# Fitting a minibinder to a Nocardioides cupin

How do you grip a protein surface made mostly of loops? This site offers prolines, aromatic rings and backbone polar groups, with charged residues scattered among them. A binder has to cover the nonpolar patches without stranding a polar group away from water.

Our target is a cupin type-2 domain-containing protein from an unclassified Nocardioides, possibly a single domain of it: MVSIPVKVAIAEARDNEPHLLATDVESRVLPSGRALAELWRTGALVSGPSNEPDNEAFPGPDGARLWVLTVPPDGPNTPPFHATPTVDLGFVISGSVTLDVEGAAQLELGPGDAFVQSGQSHRWLNRGTEDVVIGVVVVGVAPTSSS

We begin with this 94-residue helical minibinder: SFAEIANRFLDRFKEIVRAFGNAENPDPEKVREELVALMKESLEELGLEDDKKQLERAERMIDRIIKRSSGPKDIAKALMDNRKIVQAQLFEIP

Here is the predicted structure of the unmutated complex.
């Protein structure tokens, strides 16, 4: 897996002055062999930022993270169907990826195509020979059984 | 392979939770310990036994599920309903 840093620009106030920060984020290799660059995170926006750093794989309720995910071609390490307590909103940056929703349908997505995944059991498949790159905002939802 | 380990984890998770739910004297601390042991075994198979962050994340999720539930039947249902989320948390599957 070739890992290229992802540039992120963050516009924010510091000491009541506008600032624009830029940084290059290295991807981390996940247990599946996929690569993840976490460009930004926040705590709950409705109740204010979370005061606690967390060691959570996904944001807590109403928190968000901005990720770039690199998906290598399918093989023995392709993750099985899974679910997360999140709403995932994003775009395919490069390559062709299949979103496979368990018990429903598969859909191929290419560069510029968008997706919304609302906690359904799903998997991402890369049936090609090149890495697929996806940009996604992951938003935490309350842990409930009602929906 | 990663897929095999992740699938086996889910199958074993379901077996452990079903045994707890069907037990004559269901013990929430025992099911917690068995699920944590399964998590440790699964991380070891992936060569990740020294990465305490992954285990700690999954343990906290299990603890939250048990704490929010009322009694063994609710605990069993909640653990079963959330099994794929626990899997995703443990193995970092976005």
């Amino acid at each position: 897996m070739v890992s290229i840093p992802v540039k992120v620009a963050i516009a924010e106030a510091r000491d009541n002055e506008p600032h624009l920060l830029a940084t290059d984020v290295e991807s981390r290799v996940l247990p599946s062999g996929r690569a993840l660059a976490e460009l930004w995170r926040t705590g709950a926006l409705v109740s204010g930022p979370s005061n606690e750093p967390d060691n959570e794989a996904f944001p807590g309720p109403d928190g968000a993270r901005l990720w770039v995910l690199t998906v290598p071609p399918d093989g023995p390490n392709t993750p099985p169907f899974h679910a997360t307590p999140t709403v995932d909103l994003g775009f395919v940056i490069s390559g062709s990826v299949t979103l496979d929703v368990e018990g429903a349908a598969q859909l191929e997505l290419g560069p510029g195509d968008a997706f919304v995944q609302s906690g359904q059991s799903h998997r991402w498949l890369n049936r090609g020979t090149e890495d697929v790159v996806i940009g996604v905002v992951v938003v935490g939802v309350a842990p409930t059984s009602s929906s | 392979s990663f897929a095999e380990i992740a699938n086996r984890f889910l199958d074993r998770f379901k077996e452990i939770v079903r045994a707890f739910g069907n037990a004559e004297n269901p013990d929430p601390e025992k099911v917690r310990e068995e699920l944590v042991a399964l998590m440790k075994e699964s991380l070891e198979e992936l060569g990740l036994e020294d990465d305490k962050k992954q285990l700690e994340r999954a343990e906290r999720m299990i603890d939250r599920i048990i704490k929010r539930s009322s009694g063994p039947k609710d605990i069993a249902k909640a653990l079963m309903d959330n099994r794929k989320i626990v899997q995703a948390q443990l193995f970092e599957i976005p």

Every structure and outcome here is a computed prediction of the interface, with no experiment behind it. Each variant is built on, and compared with, the working design, which is the best one up to that point.

## 1. I93L

With I93L, the design ranks about the same. Position 93 lies in the binder's C-terminal tail, against target P79 and H82. Leucine keeps both contacts and adds a backbone hydrogen bond to H82. The spot seems to accept either isomer, and isoleucine stays.

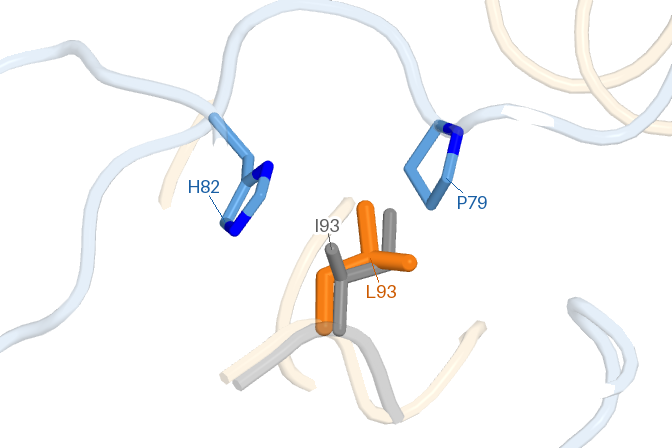
I93L beside target P79 and H82, with the old side chain gray, the new one orange and target residues blue. In every panel, a dashed line is a polar contact in that particular model; some don't hold up in repeat predictions, and the text doesn't count them.

## 2. S1N

At the other end of the binder, S1N leaves predicted affinity essentially unchanged. Serine rests on target P76 and hydrogen-bonds to its backbone, while asparagine keeps only the packing. That bond may be worth little at a chain end, where water can compete. We keep serine.

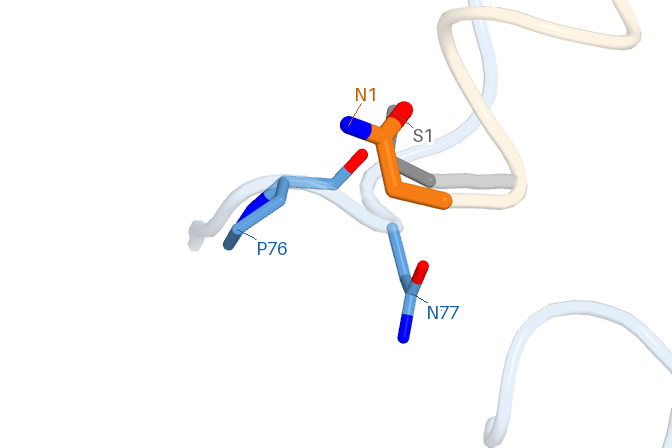
S1N with target P76 and N77.

## 3. P94Y

P94Y is computed to be unfavorable. The binder's final proline nestles against L30, W67 and L69 on the target's strands, and its backbone hydrogen-bonds to target H82. Tyrosine preserves most of this but trades L69 for L36. A compact, rigid ring probably fits this hydrophobic patch better, so proline remains.

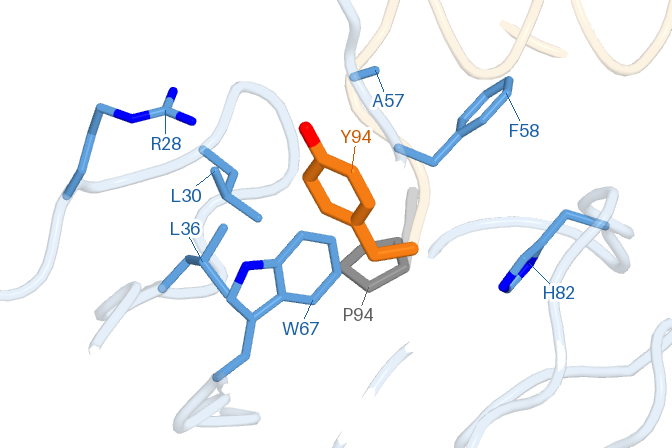
P94Y among target R28, L30, L36, A57, F58, W67 and H82.

## 4. I93A

Predicted affinity falls with I93A. Alanine still touches target H82 and bonds to it through the backbone, but it no longer reaches target P79. Since leucine was tolerated, the likely requirement is enough hydrocarbon to span both rings. Isoleucine stays.

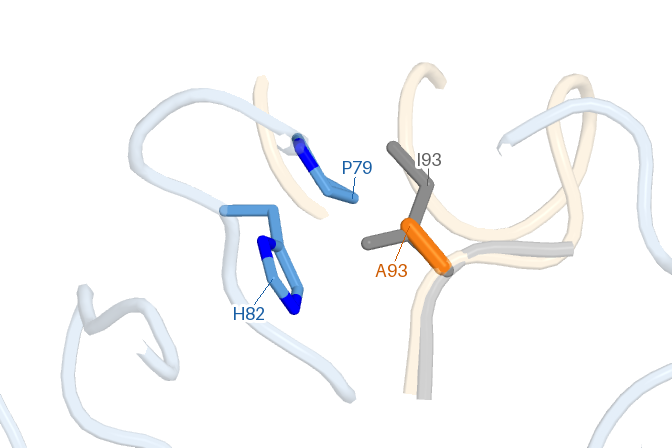
I93A next to target P79 and H82.

## 5. Q89D

Q89D, in the binder's fourth helix, makes no real difference to the ranking. Glutamine hydrogen-bonds to target E56 and leans on target A57. Aspartate gives up both and puts a negative charge near that glutamate. This sounds costly, so perhaps glutamine contributes little to begin with. The working design is unchanged.

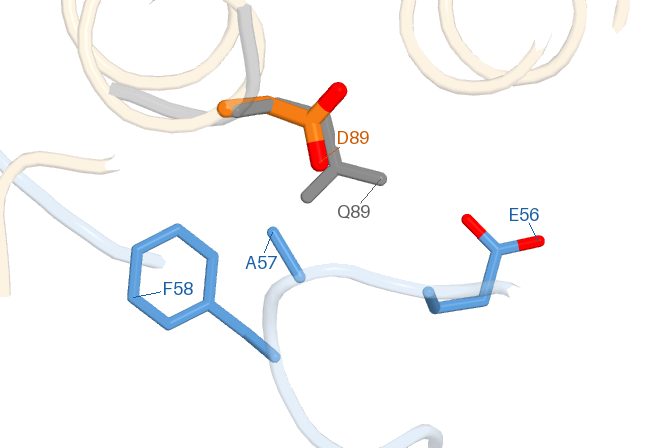
Q89D near target E56, A57 and F58.

## 6. E56R/Q89I

The modelled interface improves with E56R/Q89I, which becomes our working design. Isoleucine 89 exchanges the hydrogen bond to target E56 for nonpolar contact with target F58, while still touching A57. The binder's own residue 56, in helix three, only grazes target N55 as glutamate and has no lasting partner as arginine.

Nearby, binder K53 and R57 gain salt bridges to target D54. Better packing could explain the result, but so could a more positive helix facing an acidic loop. We cannot divide the credit.

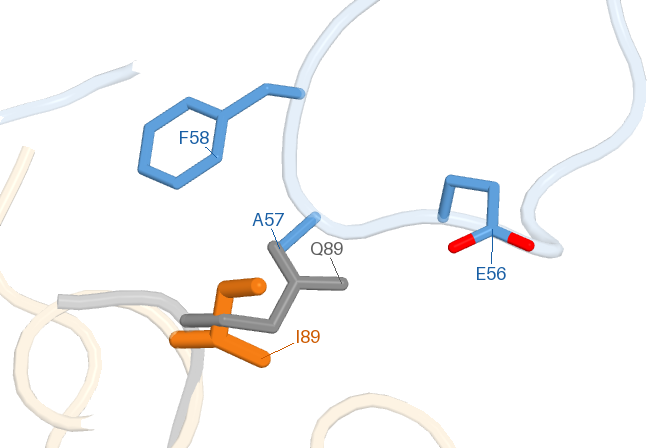
Q89I with target E56, A57 and F58.

## 7. Q87L

Predicted affinity rises with Q87L, and we carry it forward. In helix four, both glutamine and leucine merely brush target P80, F81 and H82, although neighboring binder A88 now meets H82. These contacts explain little. Leucine may suit the edge of this ring-rich surface, or it may steady the helix.

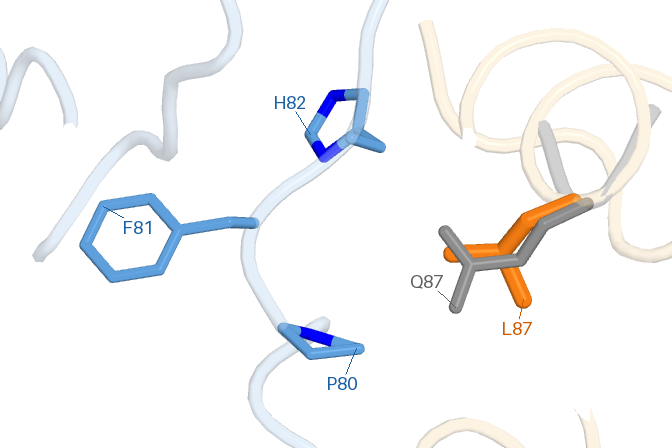
Q87L alongside target P80, F81 and H82.

## 8. L87N

L87N ranks worse, so leucine stays. Asparagine skims only target P80, and binder A88 loses its contact with target H82. Being shorter, more polar and less inclined to form a helix, asparagine could be at a disadvantage under either explanation I just offered.

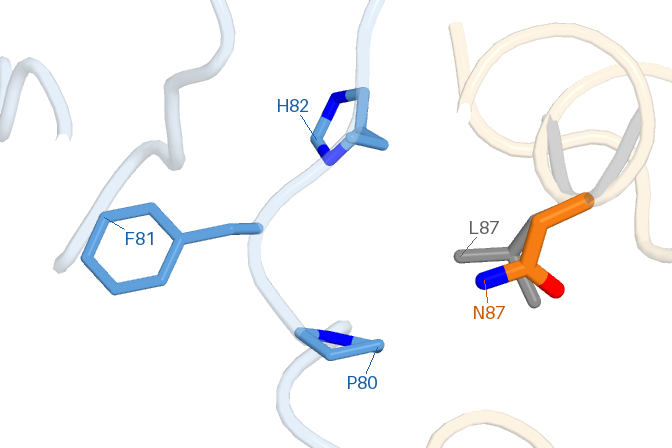
L87N alongside target P80, F81 and H82.

## 9. A3N/R60K

The pair A3N/R60K is computed to be roughly neutral and is not adopted. In helix one, asparagine keeps the main-chain hydrogen bond to target P76 and adds a bond to the backbone of target T78. In helix three, lysine repeats what arginine does, bonding to the target's N55 backbone and pairing with its E56. An extra hydrogen bond, then, does not guarantee a gain.

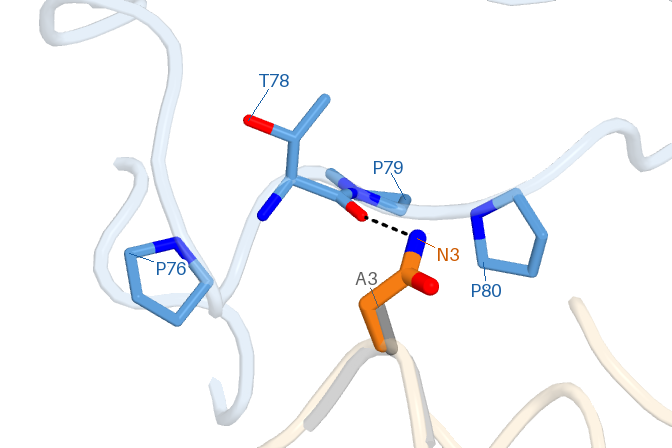
A3N near target P76, T78, P79 and P80.

## 10. R68K

Predicted affinity holds level with R68K. Arginine, in helix three, touches P143 in the target's tail, whereas lysine finds no regular partner. That peripheral contact appears dispensable. We continue with arginine.

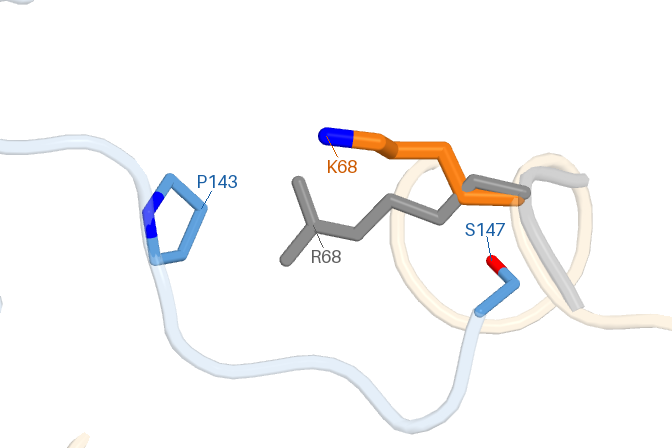
R68K with target P143 and S147.

## 11. A6E

With A6E, the modelled interface deteriorates sharply. Alanine in helix one sits against target P80. Glutamate still touches that proline, but binder F2 loses target P79, binder N7 loses P80, and binder K53 loses its salt bridge to target D54. A larger, charged side chain plausibly pries the helix away from the proline-rich loop. Alanine is retained.

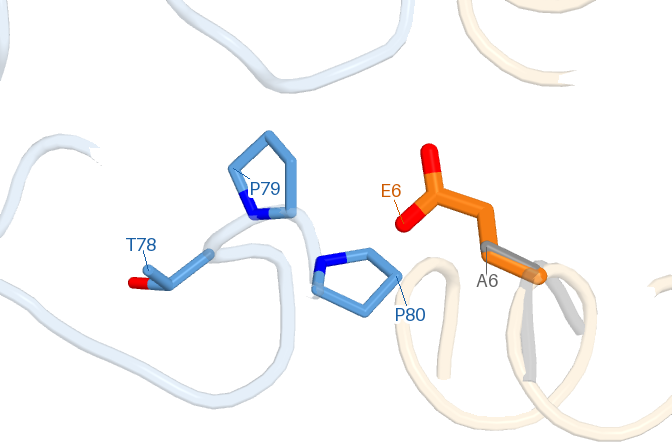
A6E facing target T78, P79 and P80.

## 12. I85F/L87Q

I85F/L87Q is computed to be unfavorable, and we set it aside. Isoleucine 85, in helix four, covers target A83, T84 and P85, while phenylalanine exchanges A83 for F58. Glutamine 87 makes the same glancing contacts as leucine, but binder A88 loses target H82. Because L87Q undoes an earlier gain, we cannot assume that phenylalanine is responsible.

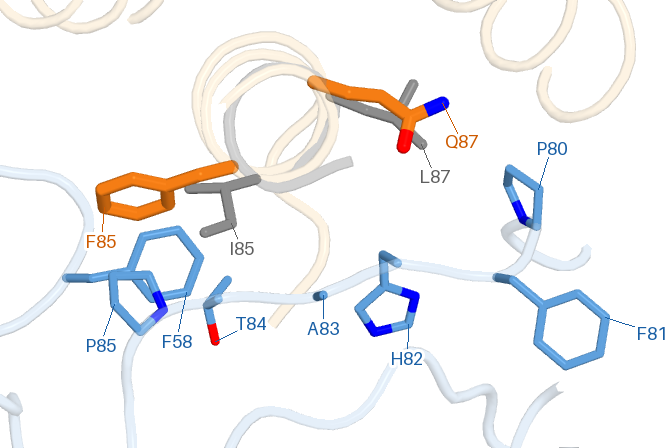
I85F/L87Q among target F58, P80, F81, H82, A83, T84 and P85.

## 13. A78E/I89M

The ranking hardly moves for A78E/I89M, both in helix four. Glutamate reaches target S146, where alanine has no consistent contact. Methionine keeps target F58 but lets go of A57. Position 89 may accept more than one hydrophobic shape, though the two effects could also cancel. Neither mutation is kept.

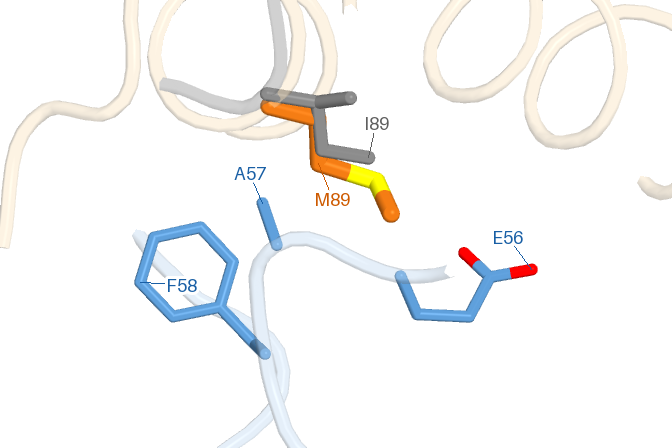
I89M near target E56, A57 and F58.

## 14. I85S

Predicted affinity is lower with I85S. Serine hydrogen-bonds to the backbone of target A83 but gives up isoleucine's packing across A83, T84 and P85. Here the mutation stands alone, and it suggests that covering this loop is worth more than the new polar bond. Isoleucine remains.

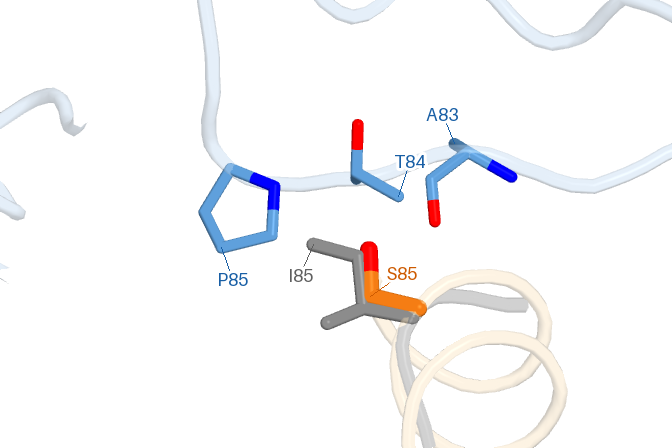
I85S against target A83, T84 and P85.

## 15. I89R/I93L

I89R/I93L ranks worse and is dropped. Arginine forms a salt bridge with target E56 and keeps F58, but loses A57, while binder I85 slips off target T84. Leucine 93 preserves the contacts with target P79 and H82. Since I93L was neutral in the starting design, suspicion falls on arginine, whose charge may be costly to shield from water beside F58. It is not tested alone, however.

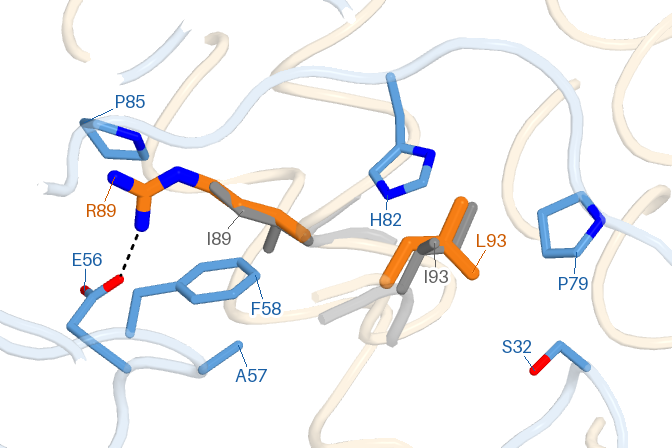
I89R/I93L with target S32, E56, A57, F58, P79, H82 and P85.

## 16. K84E/I93L

For K84E/I93L, predicted affinity is about the same. Lysine 84, in helix four, pairs with target E102. Glutamate replaces that attraction with a like-charge encounter and loses a main-chain bond to target A83. It still touches target H82, hydrogen-bonds to S121 and newly reaches F81. Leucine 93 again spans target P79 and H82. The salt bridge therefore looks nonessential, unless other changes compensate. The working design stands.

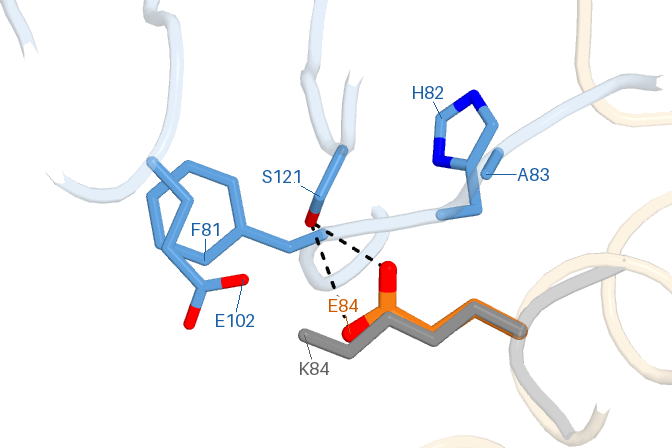
K84E among target F81, H82, A83, E102 and S121.

## 17. Q54Y

Q54Y is computed to be favorable and joins the working design. Glutamine, in helix three, has no persistent target contact, while tyrosine lies against target P31. Aromatic rings pair well with proline, which is a likely source of the gain. It comes even though binder K53 loses its salt bridge to target D54 and approaches the positive target R28.

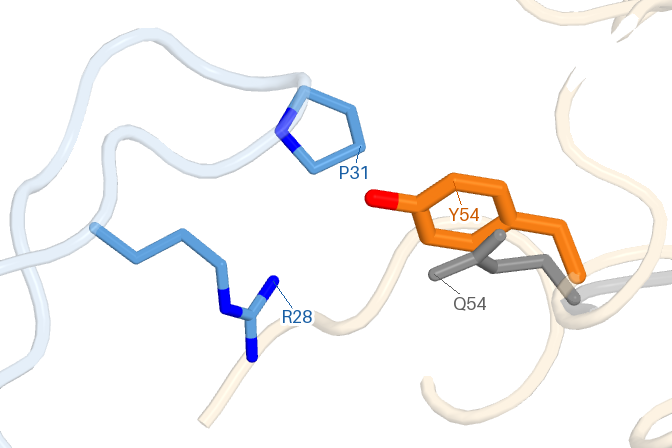
Q54Y with target R28 and P31.

## 18. I93K

Predicted affinity falls steeply with I93K. Lysine keeps target H82 but loses P79 and brings its positive charge close to target R34. Binder I85 also loses target T84. Alanine lost P79 too, with a milder penalty, so repulsion probably adds to the cost of missing hydrophobic contact. We keep isoleucine.

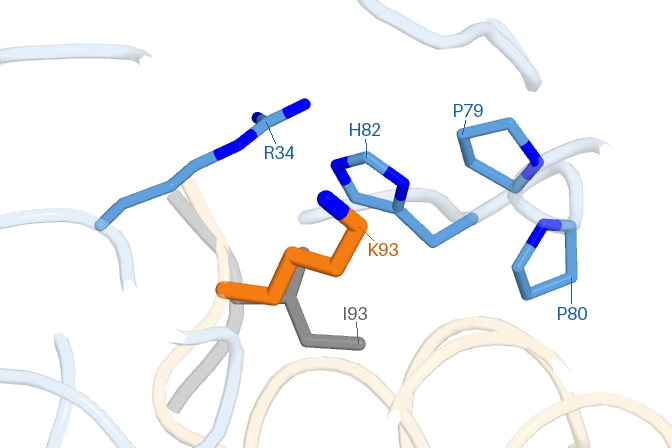
I93K near target R34, P79, P80 and H82.

## What this target asks of a binder

The best design overall carries Q54Y/E56R/Q87L/Q89I. It ranks far better than the start, and its interface is predicted with confidence.

Its sequence is: SFAEIANRFLDRFKEIVRAFGNAENPDPEKVREELVALMKESLEELGLEDDKKYLRRAERMIDRIIKRSSGPKDIAKALMDNRKIVLAILFEIP

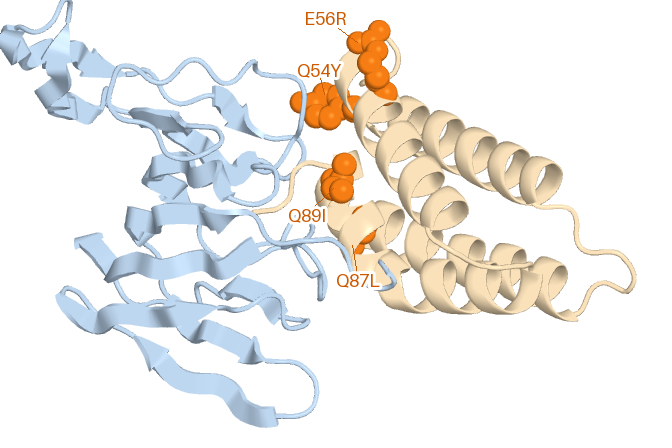
The whole final complex, with the target pale blue, the binder pale orange and side chains that differ from the start as orange spheres.

The predictions favor nonpolar side chains sized to their sites. In the binder's tail, that means isoleucine or leucine at 93, across target P79 and H82, and proline at 94, against target L30, W67 and L69. In helix four, they favor isoleucine at 85 over the target's A83–P85 stretch, leucine at 87 at the interface edge, and probably a hydrophobic residue at 89 beside target F58. Target prolines offer further holds, with binder Y54 and F2 meeting P31 and the small binder A6 fitting against P80.

Polar contacts complete the modelled interface. Binder residues 60 and 64 supply positive charge to target E56, and binder E92 pairs with target R28, although the need for these pairs is untested. Elsewhere, adding a hydrogen bond or salt bridge does not reliably help.

Above all, the predictions argue against glutamate at binder position 6 and lysine at 93. They also disfavor shrinking 85 or 93, putting asparagine at 87, and replacing the terminal proline with a bulky tyrosine.